A phenylalanine marks one end of a binding site on a DsrE/DsrF-like family protein from Litorivicinus lipolyticus, where a helix lies beside the protein's last strand. Here an 82-residue minibinder is altered against that site, and each mutant is compared with the baseline, the best design so far. All structures and outcomes are computed, not measured.

The target: MIALVISAPWWERSATKAGLDLAMTLASFDLPFELFIQGQACAMQNRNAPKGHPAKALSSLALYGKSAWFTDTPGDWIEGATLVTAADMNARIRACTQVIRL

The starting binder: GRYRLRYGDIELELTPFDDGRTFTEADLERIDAFVAEKAEAIRRGEPTTIEYEPGIPVSALTFLARIYQARPAAAEEPEIEQ

Predicted structure:
Amino acid sequence: MIALVISAPWWERSATKAGLDLAMTLASFDLPFELFIQGQACAMQNRNAPKGHPAKALSSLALYGKSAWFTDTPGDWIEGATLVTAADMNARIRACTQVIRL
Amino acid sequence: GRYRLRYGDIELELTPFDDGRTFTEADLERIDAFVAEKAEAIRRGEPTTIEYEPGIPVSALTFLARIYQARPAAAEEPEIEQ
């Protein structure tokens, strides 16, 4: 299993954009992967994000069959965010054979 | 020019950087080394962790993910074609 772990805050555009572009690409190729959004990257899940915020790009993953991911931070998040503990997230990441961290 | 990564039967065209700049020779050397290091471990089935670096295009990461999916692909070294 491939783990895609996005930790960079969305205002560091190159890493966040690369992570979302990669997620879209993997989903479009129907490659199985798990998505993890942790730390300061969790702000991109904001339900009330203004236009231009990455939350819409993240929600577009459902169009490619990727409708759920894991987050370690509670919040008023867009649909698809599944809250898990940090320990559970780390265990799930360790179960993956290939880990890509952004 | 156009540049492709190749590993066995897998080929993928490198996409330009988001800022529109073209690949320098140093960029291509960095990408080739990055892919070659990880591709061999992935082919052997070893757990791999890939840290994003701003000098690495998303297409190179996609290429490594395709190598993961296609294990055990042919043992050719990754290369960049011009």

At the outset, binder residues 48 to 52 pair with the target's strand from T97 to R101, backbone to backbone. The binder's second helix brings V58, L61 and T62 against the target helix, from A18 to that phenylalanine, F29.

## Positions 12, 63 and 68

Is the binder predicted to bind better with L12V, F63L and Y68H? Yes, and all three enter the baseline. Positions 12 and 63 make no steady target contact. On the second helix, histidine 68 still touches the target's M1, I2 and Q98, but hydrogen bonds to T97 where tyrosine bonded to the M1 backbone. The binder's Y52 and L64 also gain hydrogen bonds, to S14 and Q98 respectively. No single substitution can take the credit.

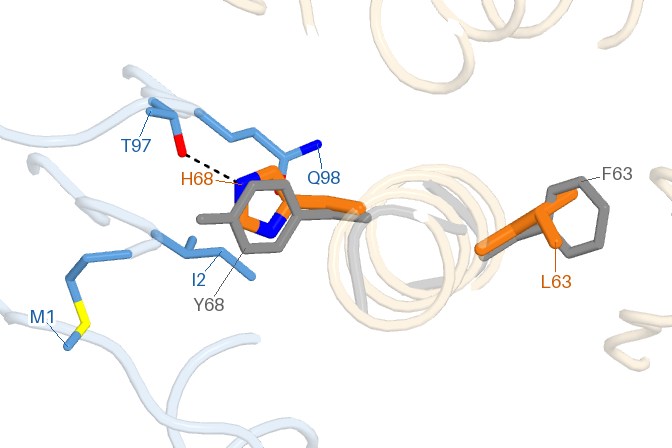
Y68H and F63L with target residues M1, I2, T97 and Q98, showing old side chains in gray, new ones in orange and the target's in blue. Each close-up shows one of several predicted models, with close polar atoms joined by dashes; only those that persist from model to model count as bonds in the text.

## Lysine at 61

Would the L61K mutant outcompete the baseline? No, it is predicted to lose badly, and it has no reliable placement on the target. Leucine rests against the target's L22, so the likely problem is a charge forced onto a hydrophobic patch.

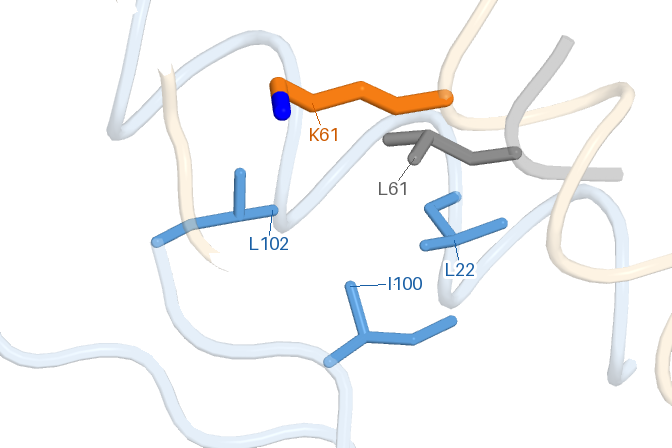
L61K with the target's L22, I100 and L102.

## Positions 16, 48 and 58

Would P16D, T48V and V58P be a gain or a loss for binding? A large predicted loss. Loop position 16 stays off the target, and valine 48 preserves the strand pairing. Proline 58, however, reaches only the target's A18, where valine also covered D21 and L22. That makes it the main suspect.

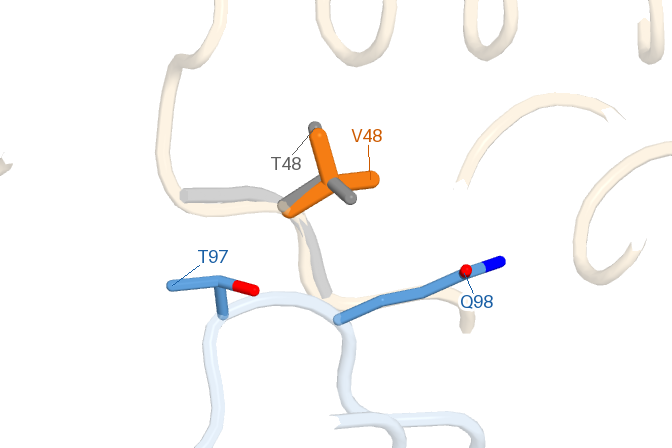
T48V with the target's T97 and Q98.

## Histidines at 50 and 52

Do I50H and Y52H weaken or strengthen the association? They weaken it sharply in the prediction. Both keep their backbone bonds, and histidine 50 even adds a hydrogen bond to the target's Q98. But histidine 52, just past the strand, gives up tyrosine's hold on the target's S14, A15 and A18. Strand pairing alone seems insufficient.

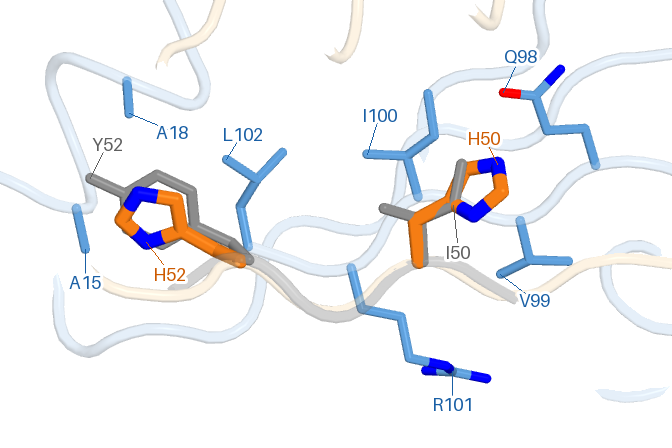
I50H and Y52H with the target's A15, A18 and Q98 through L102.

## Positions 18 and 68

Does the binder do better with D18L and H68Y? No, predicted binding is worse. Leucine 18 trades a loop salt bridge with the target's K17 for packing against S14, K17 and A18. Tyrosine 68 restores the original bond to the M1 backbone in place of the one to T97. Either exchange could be responsible.

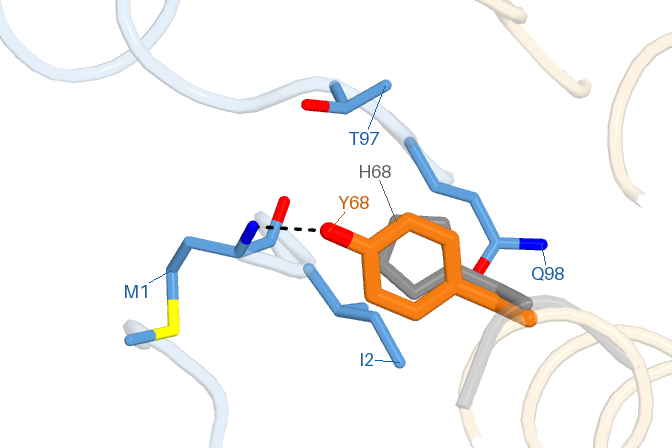
H68Y with the target's M1, I2, T97 and Q98.

## Aspartate at 51

Would E51D beat the baseline? Plausibly not; the two are modelled as evenly matched, so the baseline stays. Glutamate lies against the target's R101, which the shorter aspartate only grazes. This contact on the binder's strand apparently contributes little.

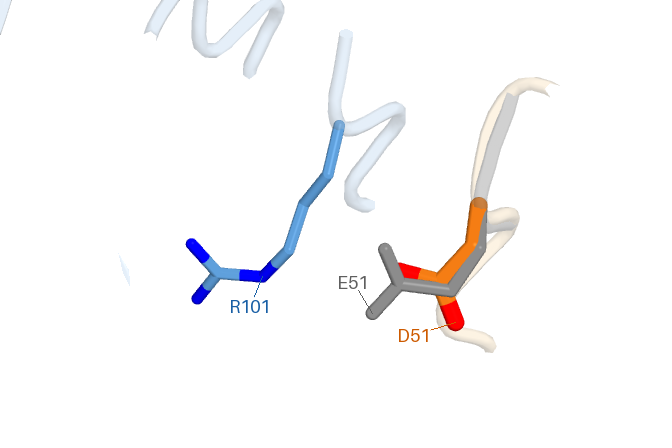
E51D with the target's R101.

## Glutamine at 66

Is R66Q a gain or a loss? Neither, by the prediction, and it is not kept. On the second helix, arginine brushes the target's L31, while glutamine settles against F29. An added contact need not bring an advantage.

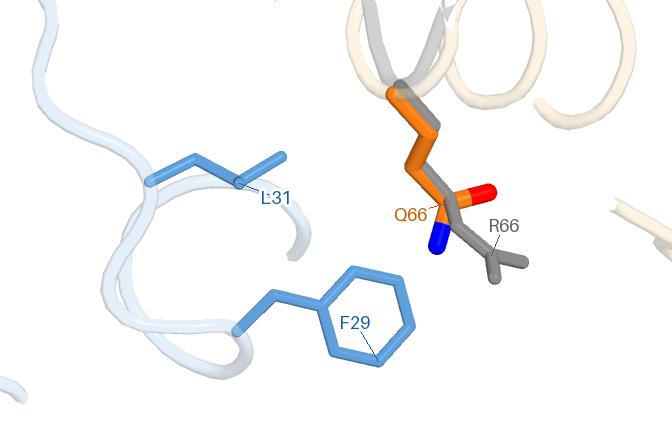
R66Q with the target's F29 and L31.

## Positions 52 and 62

Do Y52F and T62L loosen or tighten the association? They are predicted to loosen it. Phenylalanine retains the ring's packing but lacks the hydroxyl to bond with the target's S14. Leucine 62 touches F29 as well as T25, while the binder's T49 slips off V99. The missing hydroxyl may matter, but so may the bulkier residue at 62.

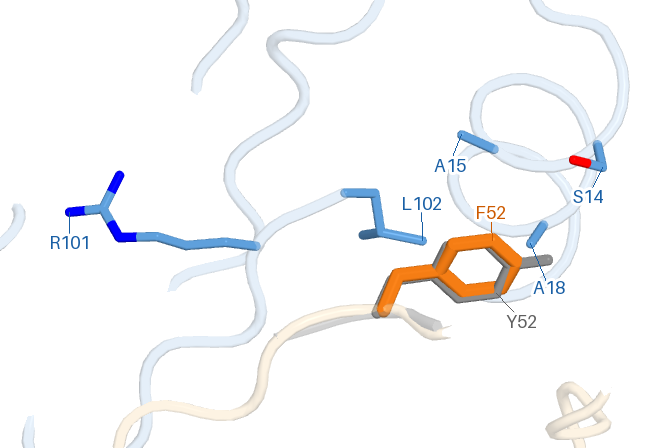
Y52F with the target's S14, A15, A18, R101 and L102.

## Positions 47 and 61

Is binding expected to improve with P47M and L61P? No, it looks far worse, with no dependable bound arrangement. The original loop proline hardly meets the target's T97. The likelier cause is at 61, where proline removes the leucine facing the target's L22 and may disrupt the helix.

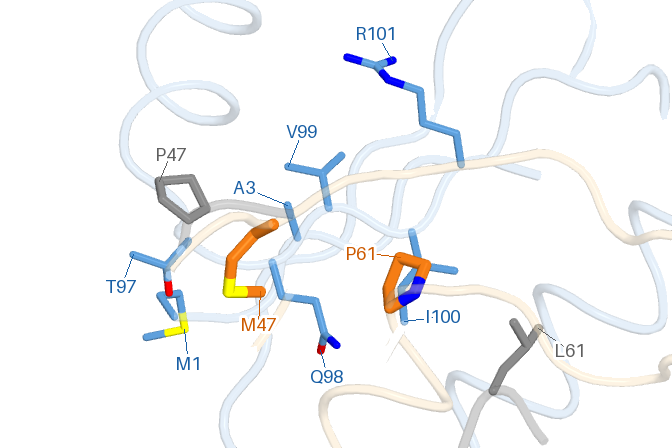
L61P and P47M, laid onto the baseline's pose, with the target's M1, A3 and T97 through R101.

## Lysine at 71

Would the R71K mutant outcompete the baseline? Yes, it is predicted to, and it becomes the new baseline. The loop arginine only skims the target's T97, and lysine makes no lasting contact, so the contacts do not explain the gain.

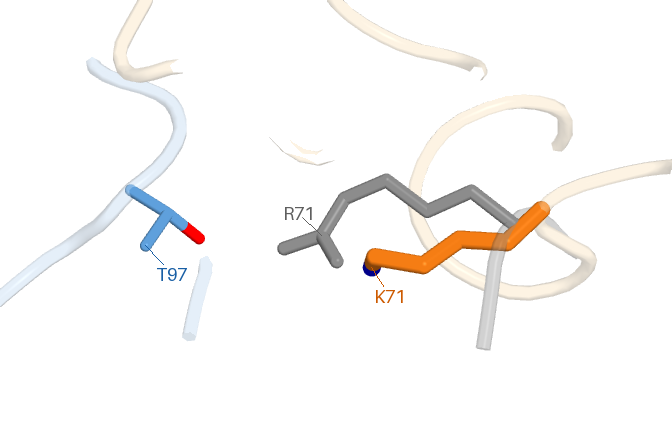
R71K with the target's T97.

## Positions 58, 61 and 64

Would V58P, L61N and L64M add up to a gain or a loss? A heavy computed loss. Methionine 64 keeps the backbone hydrogen bond to the target's Q98. But proline 58 touches only A18, and polar asparagine 61 abandons L22 and scarcely reaches I100. Both helix positions let go of the target's L22, a plausible reason for the drop.

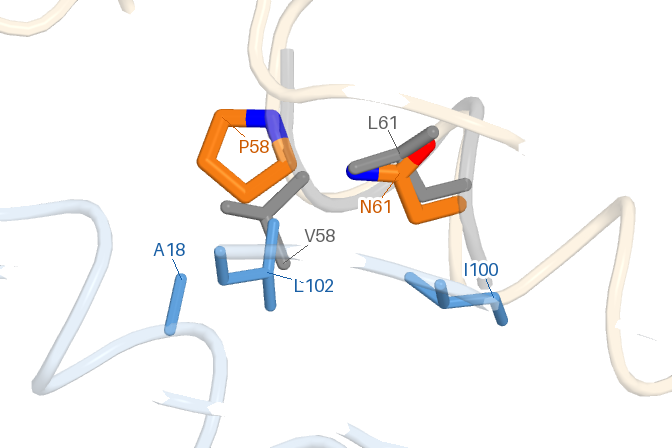
V58P and L61N, with the old binder laid onto the new pose, beside the target's A18, I100 and L102.

## Positions 46, 61 and 65

Do E46R, L61N and A65G weaken or strengthen the association? They weaken it greatly in the model, leaving the binder's placement uncertain. E46 and A65 had only glancing target contacts. Asparagine again replaces the leucine against the target's L22 and I100, and glycine may make the helix less stable too.

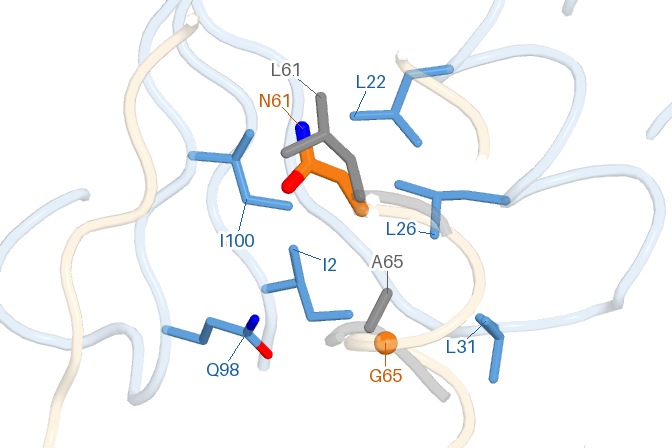
A65G and L61N with the target's I2, L22, L26, L31, Q98 and I100.

## Positions 49 and 52

Does the binder bind better with T49M and Y52I? No, the prediction is much worse. Methionine 49 lies on the target's V99 and R101, just as threonine did. Isoleucine 52 keeps R101 and L102 but loses S14, A15 and A18. It seems that being hydrophobic cannot make up for a shorter reach.

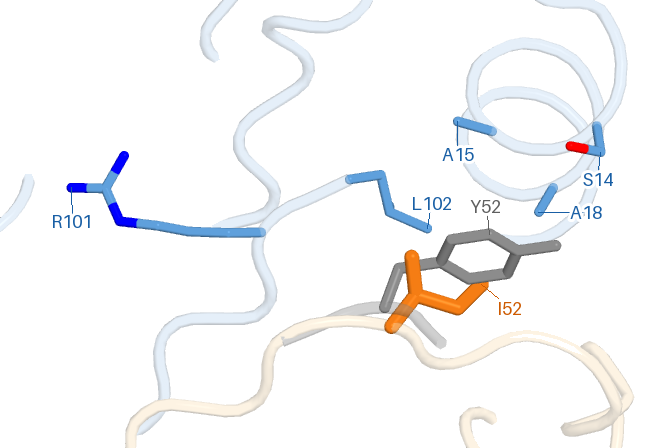
Y52I with the target's S14, A15, A18, R101 and L102.

## Positions 50, 61 and 66

Would a mutant with I50L, L61S and R66Y win out over the baseline? No, it is expected to lose by a wide margin, and no convincing complex emerges. Leucine reshapes the side chain over the target's Q98 and I100, and tyrosine replaces a peripheral arginine. Small, polar serine at 61 is the likeliest culprit, given the earlier results there.

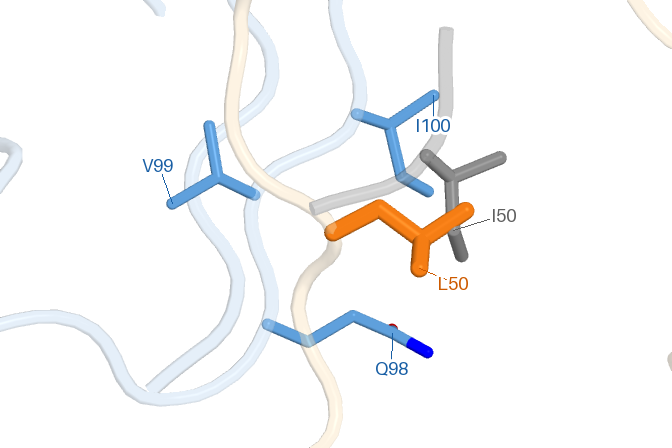
I50L, laid onto the baseline's pose, with the target's Q98, V99 and I100.

## Isoleucines at 52 and 68

Are Y52I and H68I a gain or a loss? A large loss in predicted binding. Isoleucine 52 again misses the target helix, while isoleucine 68 keeps the target's I2 and Q98 but drops M1 and the bond to T97. The binder's V58 also leaves D21 and L22, suggesting a wider shift.

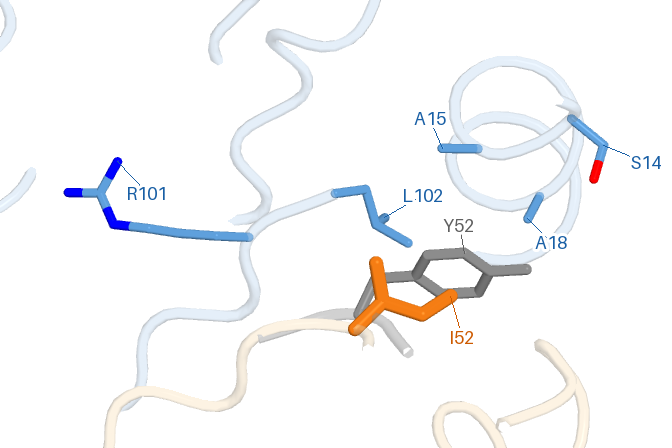
Y52I with the target's S14, A15, A18, R101 and L102.

## Positions 47, 58 and 64

Do P47R, V58T and L64V weaken or strengthen the association? They weaken it, as modelled. Arginine 47 gains hydrogen bonds to the target backbone at I93 and C96. Yet threonine 58, shaped like valine but more polar, loses D21 and L22, and valine 64 loses the bond to Q98. The new bonds apparently do not cover the cost.

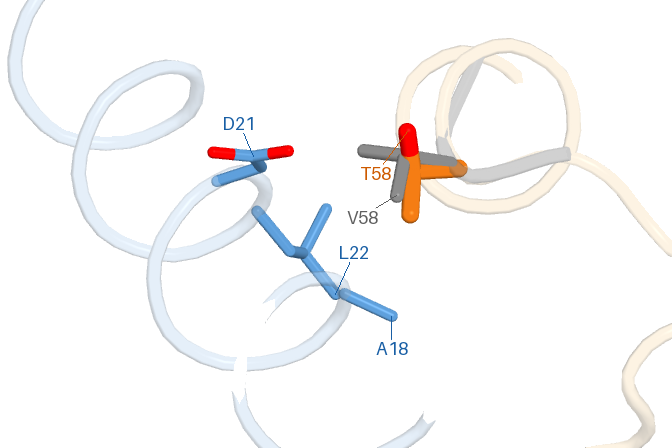
V58T with the target's A18, D21 and L22.

## Positions 42 and 61

Is the binder predicted to bind better with I42W and L61Y? Yes, and both join the baseline. From the first helix, isoleucine 42 hardly reached the target's Q98. Tryptophan hydrogen bonds to it and spreads across I2, Q98 and I100. Tyrosine 61 preserves leucine's contacts with L22 and I100, and the backbone bond to Q98 passes from the binder's L64 to E46. Broader hydrophobic coverage may explain the gain, though neither substitution is tested alone.

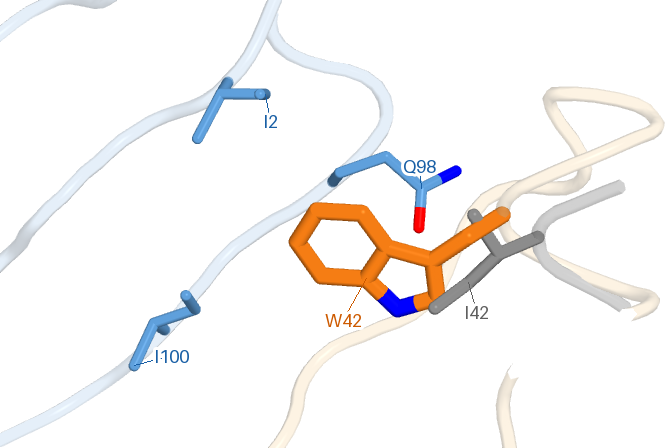
I42W with the target's I2, Q98 and I100.

## Alanine at 32

Would the D32A mutant outcompete the baseline? No, it is predicted to fall far behind. Neither residue at this first-helix position contacts the target steadily, yet the binder's W42 loses its packing against I2 and Q98. The aspartate may help hold the helix in place, though the contacts do not show how.

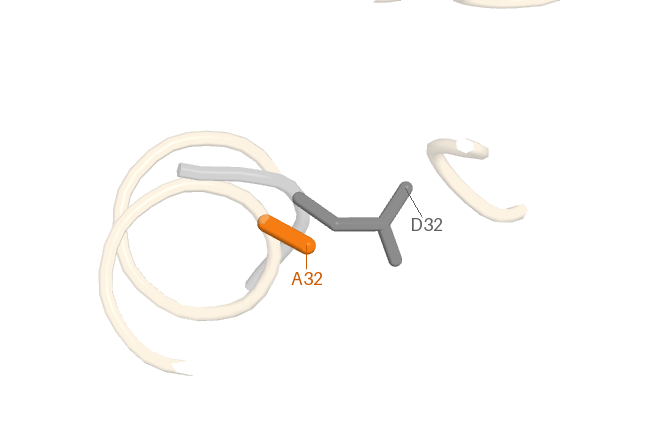
D32A, with no target residue close enough to draw.

## What the predictions favor

The best design carries L12V, I42W, L61Y, F63L, Y68H and R71K. It is predicted to bind far better than the start, with a confidently modelled interface.

Its sequence: GRYRLRYGDIEVELTPFDDGRTFTEADLERIDAFVAEKAEAWRRGEPTTIEYEPGIPVSAYTLLARIHQAKPAAAEEPEIEQ

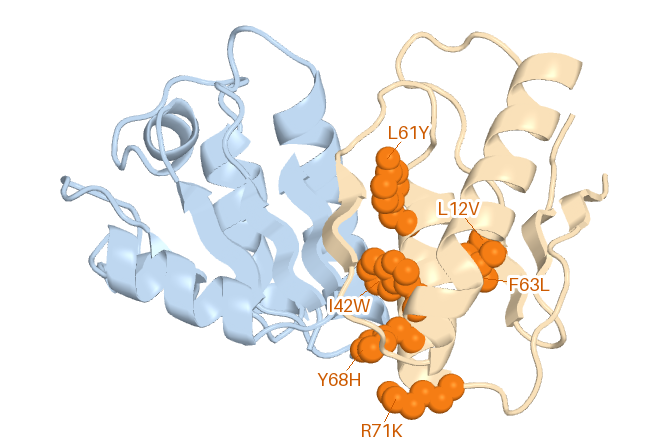
The final complex, with the target in pale blue, the binder in pale orange and side chains that differ from the start as orange spheres.

The predictions favor a binder strand, through positions 48 to 52, paired with the target's T97, V99 and R101, with nonpolar surface covering L22 and I100. That means valine at binder position 58 and a large hydrophobic side chain, leucine or tyrosine, at 61. Tyrosine at 52 links the target's helix to its C terminus. Tryptophan at 42 and histidine at 68 both face I2 and Q98, although each arrives alongside other substitutions.

Positions 51 and 66 tolerate the modest changes tried. The predictions argue against a charged, small polar or proline residue at 61, proline or threonine at 58, and replacing Y52, though most of that evidence comes from combined substitutions. They also favor keeping D32, even though it has no steady contact with the target.